The target was a CopG family transcriptional regulator.

Target sequence: MNRKIGIVGIIVAERNKNAPLVNQILSEHAEIILARMGIPQKETDTGFISLFVEGNTDRIGSLTGKLGMIKGVTVKSLLISEKEKK

Starting nanobody, numbered sequentially along the chain: QVQLVETGGGLVQTGGSLRLSCKASGRTFSILIMGWFRQAPGKERDFVAKIYVLTGRITYADSVKGRFTISRDNASNMVYLLMNNLKPEDTAVYYCAAVVSRRINPYVELIRKYWGQGTQVTVSS

The two are predicted to dock like this:
Amino acid sequence: MNRKIGIVGIIVAERNKNAPLVNQILSEHAEIILARMGIPQKETDTGFISLFVEGNTDRIGSLTGKLGMIKGVTVKSLLISEKEKK
Amino acid sequence: QVQLVETGGGLVQTGGSLRLSCKASGRTFSILIMGWFRQAPGKERDFVAKIYVLTGRITYADSVKGRFTISRDNASNMVYLLMNNLKPEDTAVYYCAAVVSRRINPYVELIRKYWGQGTQVTVSS
Repeated sequence: MNRKIGIVGIIVAERNKNAPLVNQILSEHAEIILARMGIPQKETDTGFISLFVEGNTDRIGSLTGKLGMIKGVTVKSLLISEKEKK
Repeated sequence: QVQLVETGGGLVQTGGSLRLSCKASGRTFSILIMGWFRQAPGKERDFVAKIYVLTGRITYADSVKGRFTISRDNASNMVYLLMNNLKPEDTAVYYCAAVVSRRINPYVELIRKYWGQGTQVTVSS
């Protein structure tokens, strides 16, 4: 499995409705999340989440795929391979 | 920070049972995942079992399925590993591990892994 590092950006529309399932998915992938930042925008009921991630391709794909299946949730990632460093 | 302390290791005969305990303590944190790993002499640390705190989902390594049971006390930061039908190949130092979230400000959480010091389990023939 290739290991990747990078960022994942998440926009959560209908935040009051969608946040519980989004948070559950994030918790189930906590092993690959190094940090998360979240900012709500109350006027539009929207949440913005950014993640720093490090993990194998399958686990990161599971995270982004499950989030992307939620109506009203948009997910984009910017990943690079962690190659032979040492 | 978060400290993990394992207890319950010891010497047991093949076919016997042991129950390991792990207590997580420290300053303000939320535990997301707790689990057990083990390391036999000369080998890398191997996954044994874990539990996802929010959902209660449990995962086991194939080599221990049906023999080991992980559980967690909801009232405390305790996790247990009940090991039945022990075999000599289960001999190892057993480590408790936790994936922990700490909120450093209203917007940012850091997620880190912590390890205990380990407890020896020896299964004699």

All structures and binding outcomes here are predictions from a modelled interface, not measurements.

## Variant 1: position 111

In the model, the Ile111→Thr replacement in the binder's CDR3 seemed to hurt. Isoleucine had packed against target Ala30 and Ile33. Threonine kept the backbone hydrogen bond to target Leu34 but exchanged that packing for a hydrogen bond to the backbone of target Ile33, probably a poor trade on a nonpolar patch. The salt bridge from binder Lys50 to target Glu31 also disappeared.

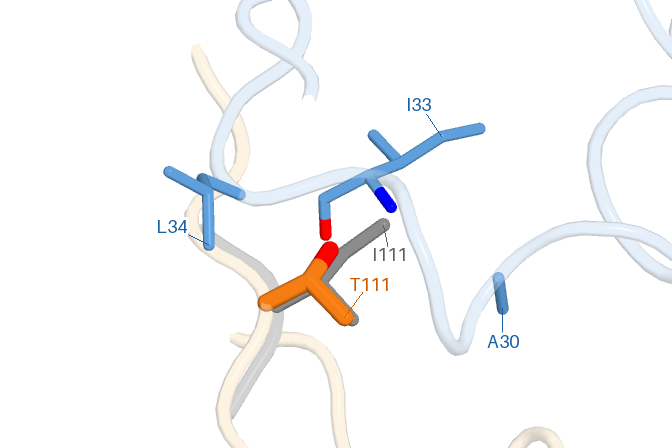
Ile111→Thr beside target Ala30, Ile33 and Leu34, with the old side chain gray, the new one orange and target residues blue. In every panel, a dashed line is a polar contact in that particular model; only those that persist from model to model count as bonds in the text.

## Variant 2: positions 50, 108 and 109

The predicted effect of Lys50→Leu, Val108→Arg and Glu109→Tyr on binding, judged against the current lead, was a large reduction. No reliable complex emerged. Leucine could not preserve the CDR2 salt bridge to target Glu31, and arginine brought charge where valine had rested on target Met37. Glu109 had bonded to target Arg36 through the backbone. The three effects could not be separated.

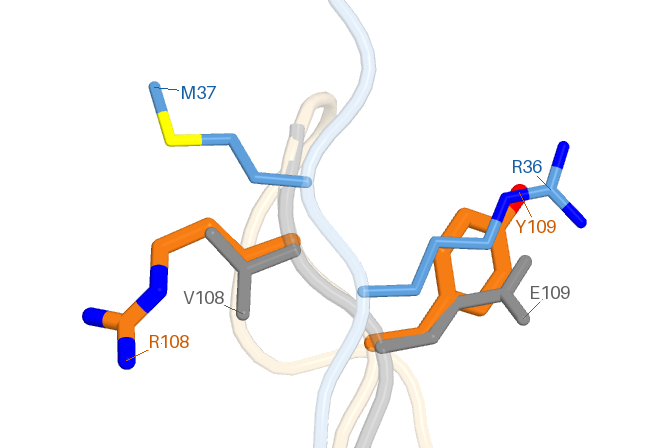
Glu109→Tyr and Val108→Arg with target Arg36 and Met37.

## Variant 3: positions 33, 54 and 99

The variant carrying Ile33→Val, Leu54→Gly and Val99→Met was expected to bind much less tightly than the current lead. All three original residues had packed on the target helix: binder Ile33 (CDR1) on Glu31, Leu54 (CDR2) on Gln24 and Ser27, and Val99 (CDR3) on Ala30. Glycine made no lasting contact and the other replacements only grazed the helix, suggesting a general loosening.

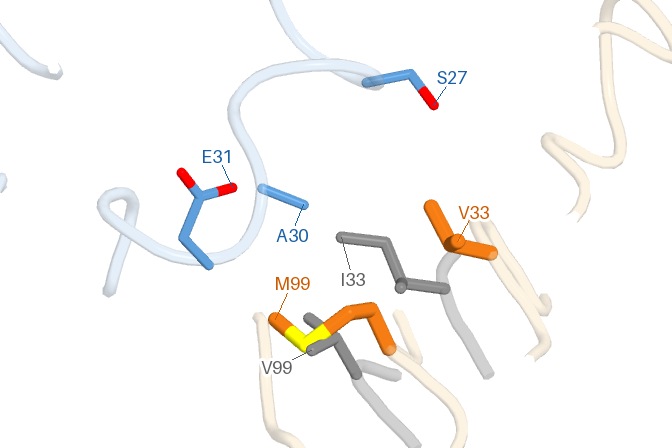
Val99→Met and Ile33→Val near target Ser27, Ala30 and Glu31.

## Variant 4: positions 111 and 112

Together, Ile111→Trp and Arg112→Phe seemed to hurt predicted binding severely, and the model found no dependable placement. Arg112 had donated a hydrogen bond to the backbone of target Leu34, which a phenylalanine side chain cannot do. Tryptophan may also have fitted poorly against target Ala30 and Ile33.

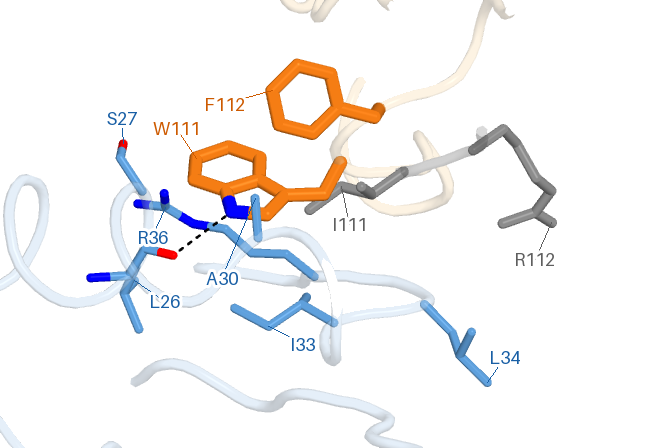
Ile111→Trp and Arg112→Phe near target Ala30, Ile33, Leu34 and Arg36.

## Variant 5: position 99

The computed effect of Val99→Glu, relative to the current lead, was a reduction in binding. The side chain moved from target Ala30 to target Glu31, which lost its salt bridge with binder Lys50. Placing one acid beside another was probably unfavorable, and a new bridge between binder Glu109 and target Arg36 did not compensate.

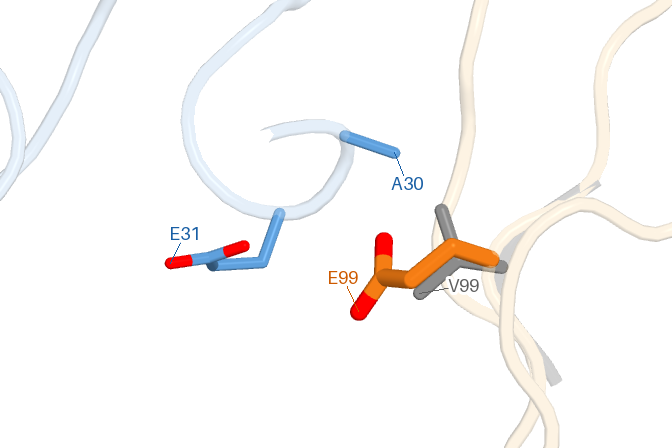
Val99→Glu beside target Ala30 and Glu31.

## Variant 6: positions 110 and 112

With Leu110→Pro and Arg112→Gly, the nanobody was predicted to bind less tightly than the current lead. Proline, like leucine, only brushed target Leu34 and Ala35, while glycine gave up arginine's hydrogen bond to Leu34. Binder Ile111 also left target Ala30, and the Lys50 salt bridge was lost. Altered loop flexibility may have contributed.

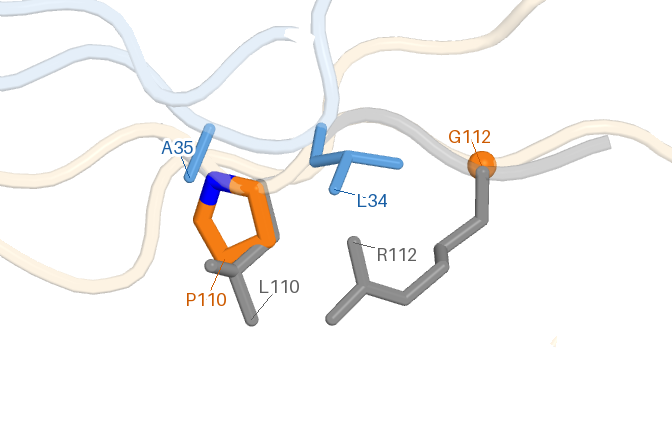
Leu110→Pro and Arg112→Gly with target Leu34 and Ala35.

## Variant 7: position 111

The Ile111→Pro replacement appeared to weaken modelled binding. Proline still packed on target Ile33 but lost both the contact with Ala30 and the backbone hydrogen bond to Leu34. Having no amide hydrogen, proline is poorly suited to pairing with the edge of a strand, a likely part of the cost.

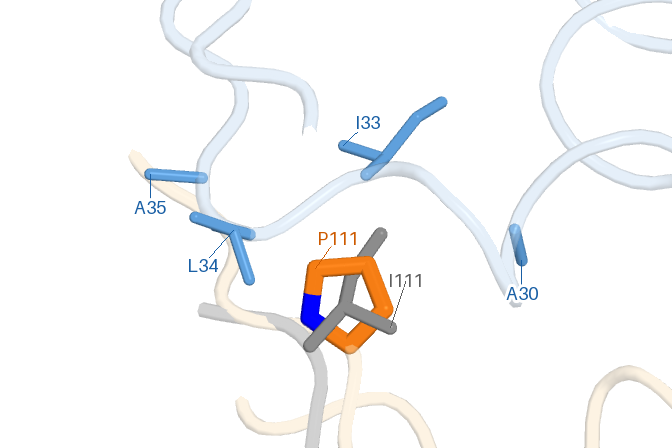
Ile111→Pro near target Ala30, Ile33, Leu34 and Ala35.

## Variant 8: positions 32 and 33

Judged against the current lead, the predicted effect of Leu32→Thr and Ile33→Gly was a steep reduction. These CDR1 residues had covered target Ala30 and Glu31, respectively. Shrinking both may have removed too much surface, although the resulting complex was too uncertain to show this.

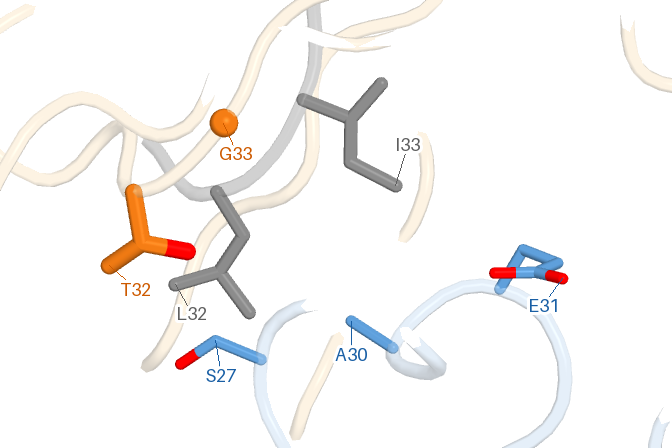
Ile33→Gly and Leu32→Thr near target Ser27, Ala30 and Glu31.

## Variant 9: positions 54 and 99

The variant with Leu54→Phe and Val99→Ala was expected to bind more weakly than the current lead. Phenylalanine retained leucine's packing on target Gln24 and Ser27, whereas alanine scarcely reached target Ala30. Target Glu31 also lost its contacts with binder Ile33 and Lys50. Thinner packing was a plausible cause, but neither replacement was tested alone.

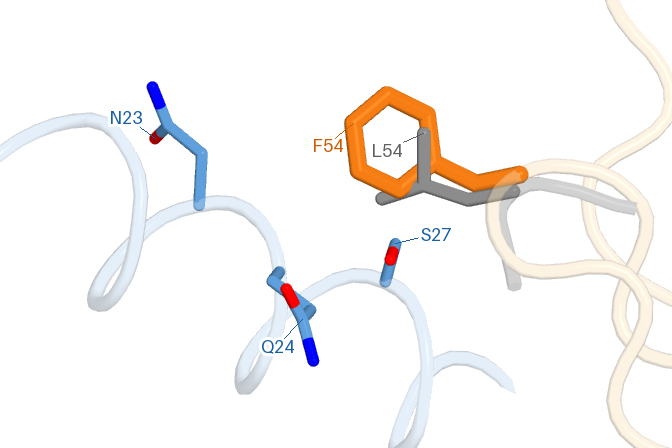
Leu54→Phe beside target Asn23, Gln24 and Ser27.

## Variant 10: positions 32, 99 and 111

The combination of Leu32→Val, Val99→Tyr and Ile111→Tyr seemed to do little to predicted binding. Each residue kept its earlier contacts and extended them, Val32 to target Ser27, Tyr99 to Glu31 and Tyr111 to Leu34. This added packing may have offset the loss of the Lys50 salt bridge and the Arg112 hydrogen bond. The site could evidently accommodate aromatic rings. The current lead was retained.

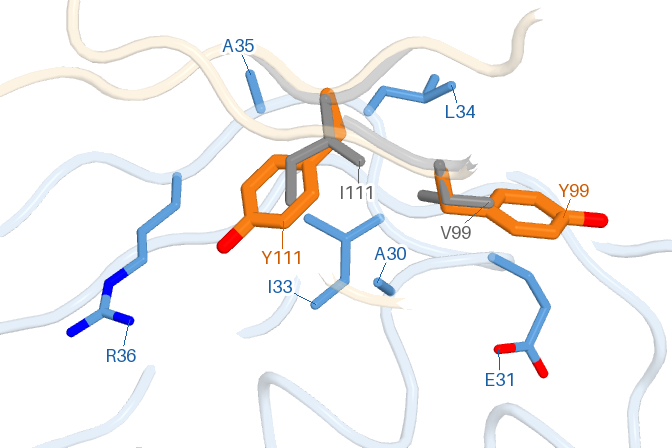
Ile111→Tyr and Val99→Tyr near target Ala30, Glu31, Ile33 and Leu34.

## Variant 11: positions 54 and 109

The predicted effect of Leu54→Ile and Glu109→Gln, judged against the current lead, was an improvement. Isoleucine packed on target Ser27 but no longer on Gln24, and neighboring binder Thr55 gained a hydrogen bond to target Glu28. Glutamine preserved the backbone bond to target Arg36, an interaction that needs no side-chain charge. Although neither could be credited individually, both replacements were carried forward in the new lead.

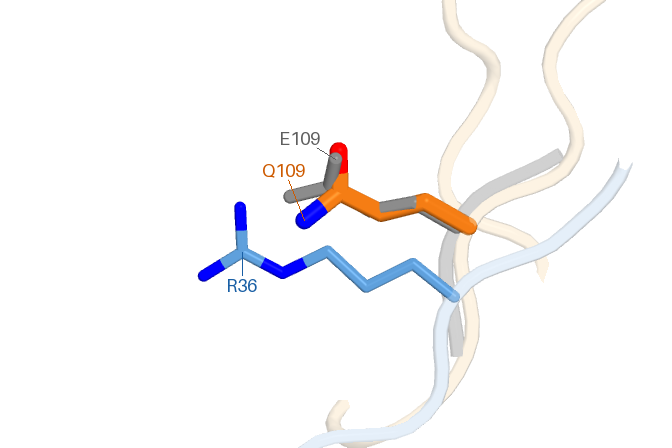
Glu109→Gln beside target Arg36.

## Variant 12: positions 32, 55 and 112

The variant combining Leu32→Tyr, Thr55→Gln and Arg112→Tyr was expected to bind far less tightly than the current lead. It yielded no trustworthy binding geometry. Leucine had touched target Ala30, threonine Gln24 and Glu28, and arginine the Leu34 backbone. Larger side chains at 32 and 55 may have crowded the helix, but the cause remained unresolved.

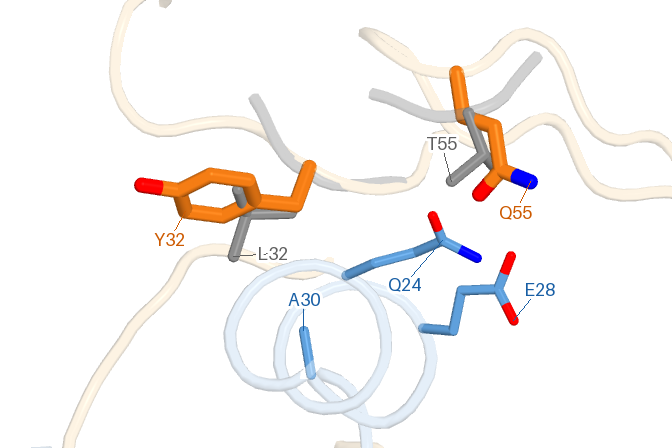
Thr55→Gln and Leu32→Tyr, laid onto the earlier design's pose, near target Gln24, Glu28 and Ala30.

## Variant 13: positions 57, 111 and 112

In the model, Arg57→Lys, Ile111→Thr and Arg112→Ser seemed to hurt greatly. Arg57 in CDR2 had formed a salt bridge with target Glu28 in the current lead, but lysine made no stable contact, and neither did Ser112. Thr111 again substituted hydrogen bonds to the target backbone for nonpolar packing. The Lys50 bridge and Thr55 hydrogen bond also vanished, suggesting a weaker hold on both helix and strand.

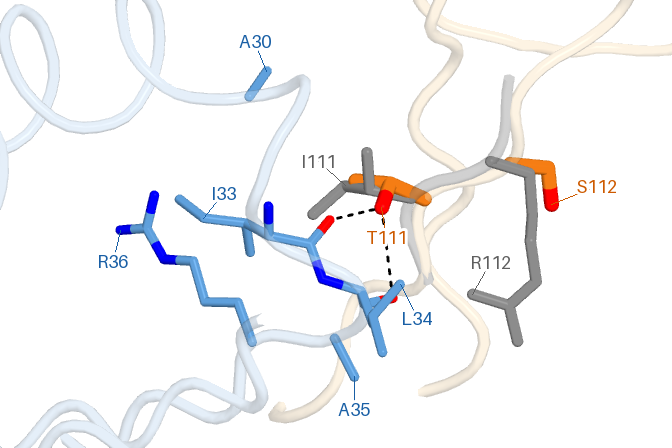
Ile111→Thr and Arg112→Ser near target Ala30, Ile33, Leu34 and Arg36.

## Variant 14: position 33

Against the current lead, the computed effect of the binder's Ile33→Leu replacement was a reduction in binding. Isoleucine had packed on target Glu31, which leucine hardly touched, and binder Ile111 lost contact with target Ala30. Because the two side chains are isomers, the difference probably lay in shape.

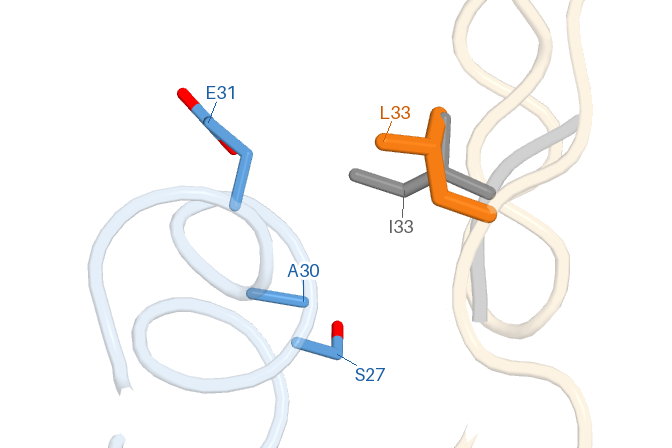
Binder Ile33→Leu near target Ser27, Ala30 and Glu31.

## Variant 15: position 52

The Tyr52→Phe variant was predicted to bind more tightly than the current lead, and it became the new lead. Both rings packed on target Glu28 from CDR2, so the contacts did not explain the gain. Possibly the tyrosine hydroxyl had been partly shielded from water without finding a good hydrogen-bonding partner.

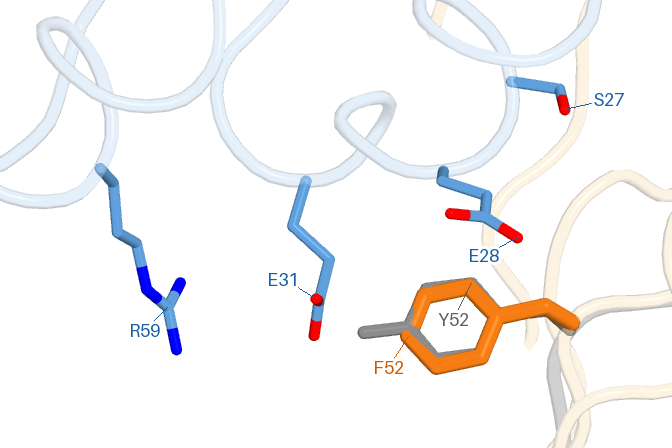
Tyr52→Phe near target Ser27, Glu28, Glu31 and Arg59.

## Variant 16: positions 32, 55 and 102

Together, Leu32→Asn, Thr55→Ser and Arg102→Leu seemed to help predicted binding. Asparagine kept the contact with target Ala30 and added packing and a hydrogen bond to Ser27, whose hydroxyl suits an amide partner. Serine stopped packing on target Glu28 but still hydrogen-bonded to it, and position 102 in CDR3 made no persistent contact in either form. Binder Ile54 now reached target Gln24, and Ile111 packed on Leu34 and Ala35. The gain could not be assigned to one replacement, and all three entered the current lead.

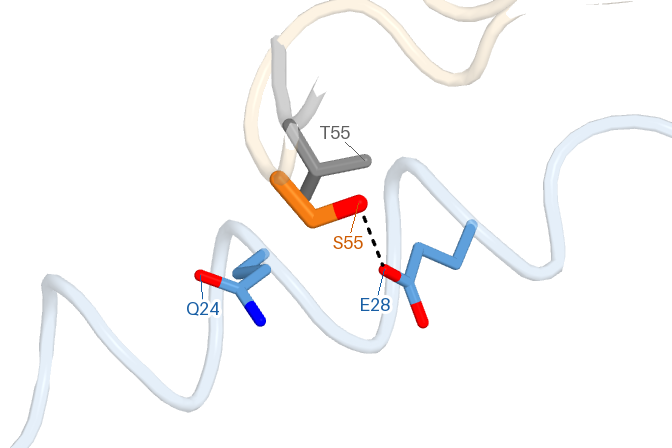
Thr55→Ser beside target Gln24 and Glu28.

## Variant 17: positions 99, 108 and 111

The predicted effect of Val99→Leu, Val108→Asn and Ile111→Arg was a large reduction from the current lead, with no credible complex. The original residues had packed on nonpolar target side chains: Val99 on Ala30, Val108 on Met37, and Ile111 on Ala30, Ile33, Leu34 and Ala35. An amide and a charge were probably poor matches for such surfaces.

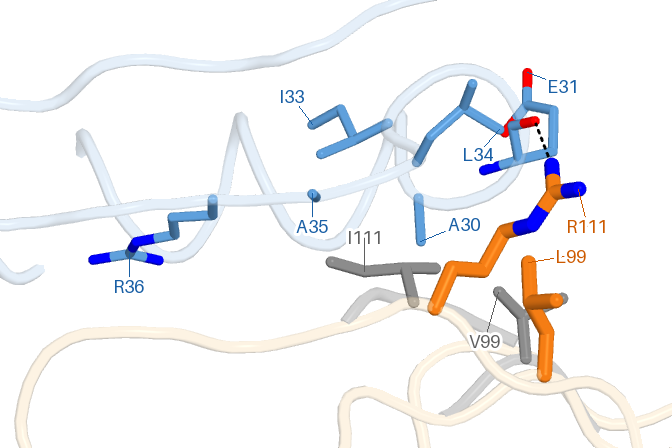
Ile111→Arg and Val99→Leu near target Ala30, Glu31, Ile33, Leu34 and Ala35.

## Variant 18: position 55

The Ser55→Ala variant was expected to bind about as well as the current lead. Alanine kept the packing on target Gln24 but lost the hydrogen bond to Glu28, implying that this bond contributed little. Serine was retained.

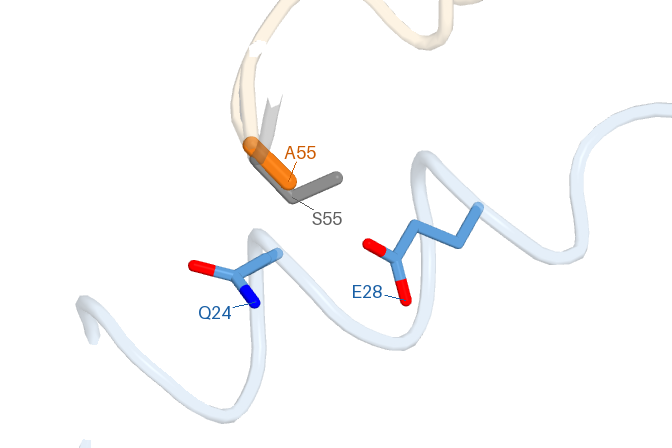
Ser55→Ala beside target Gln24 and Glu28.

## What the target favored

The best design was variant 16, which carried Leu32→Asn, Tyr52→Phe, Leu54→Ile, Thr55→Ser, Arg102→Leu and Glu109→Gln. Its interface was modelled with confidence, and it was predicted to bind far better than the starting nanobody.

Final sequence: QVQLVETGGGLVQTGGSLRLSCKASGRTFSINIMGWFRQAPGKERDFVAKIFVISGRITYADSVKGRFTISRDNASNMVYLLMNNLKPEDTAVYYCAAVVSLRINPYVQLIRKYWGQGTQVTVSS

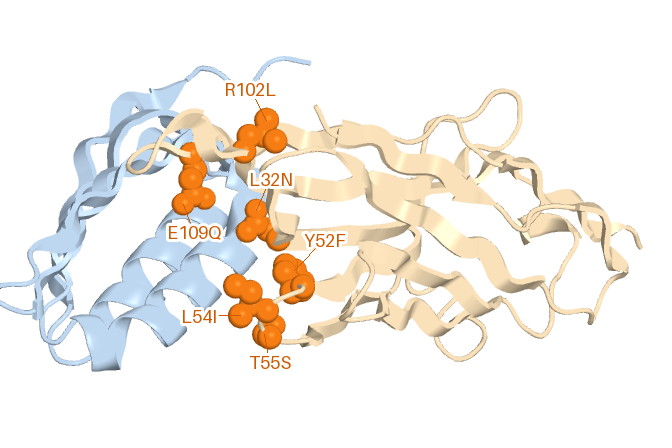
The whole final complex, with the target pale blue, the binder pale orange and side chains that differ from the start as orange spheres.

Along the target strand, the predictions favored a CDR3 backbone able to pair through Tyr107, Gln109 and Ile111 with target Gly38, Arg36 and Leu34. Binder position 111 called for a substantial, largely nonpolar side chain. The best design also kept Val108 on target Met37 and Arg112 bonded to the Leu34 backbone.

On the target helix, they favored binder Ile33 against Glu31, Val99 against Ala30 and phenylalanine at 52 against Glu28. Asn32 supplied a polar partner for target Ser27, Ile54 packed beside it, and either serine or alanine sufficed at 55. The salt bridge from binder Lys50 to target Glu31 accompanied every lead, although one variant lost it at no net cost.

The predictions argued against threonine or proline at binder position 111, an acid at 99 and even the conservative leucine at 33. Combinations that replaced Arg112, put polar residues at 108 or reduced helix-facing residues to glycine also fared poorly, though their individual costs were not isolated.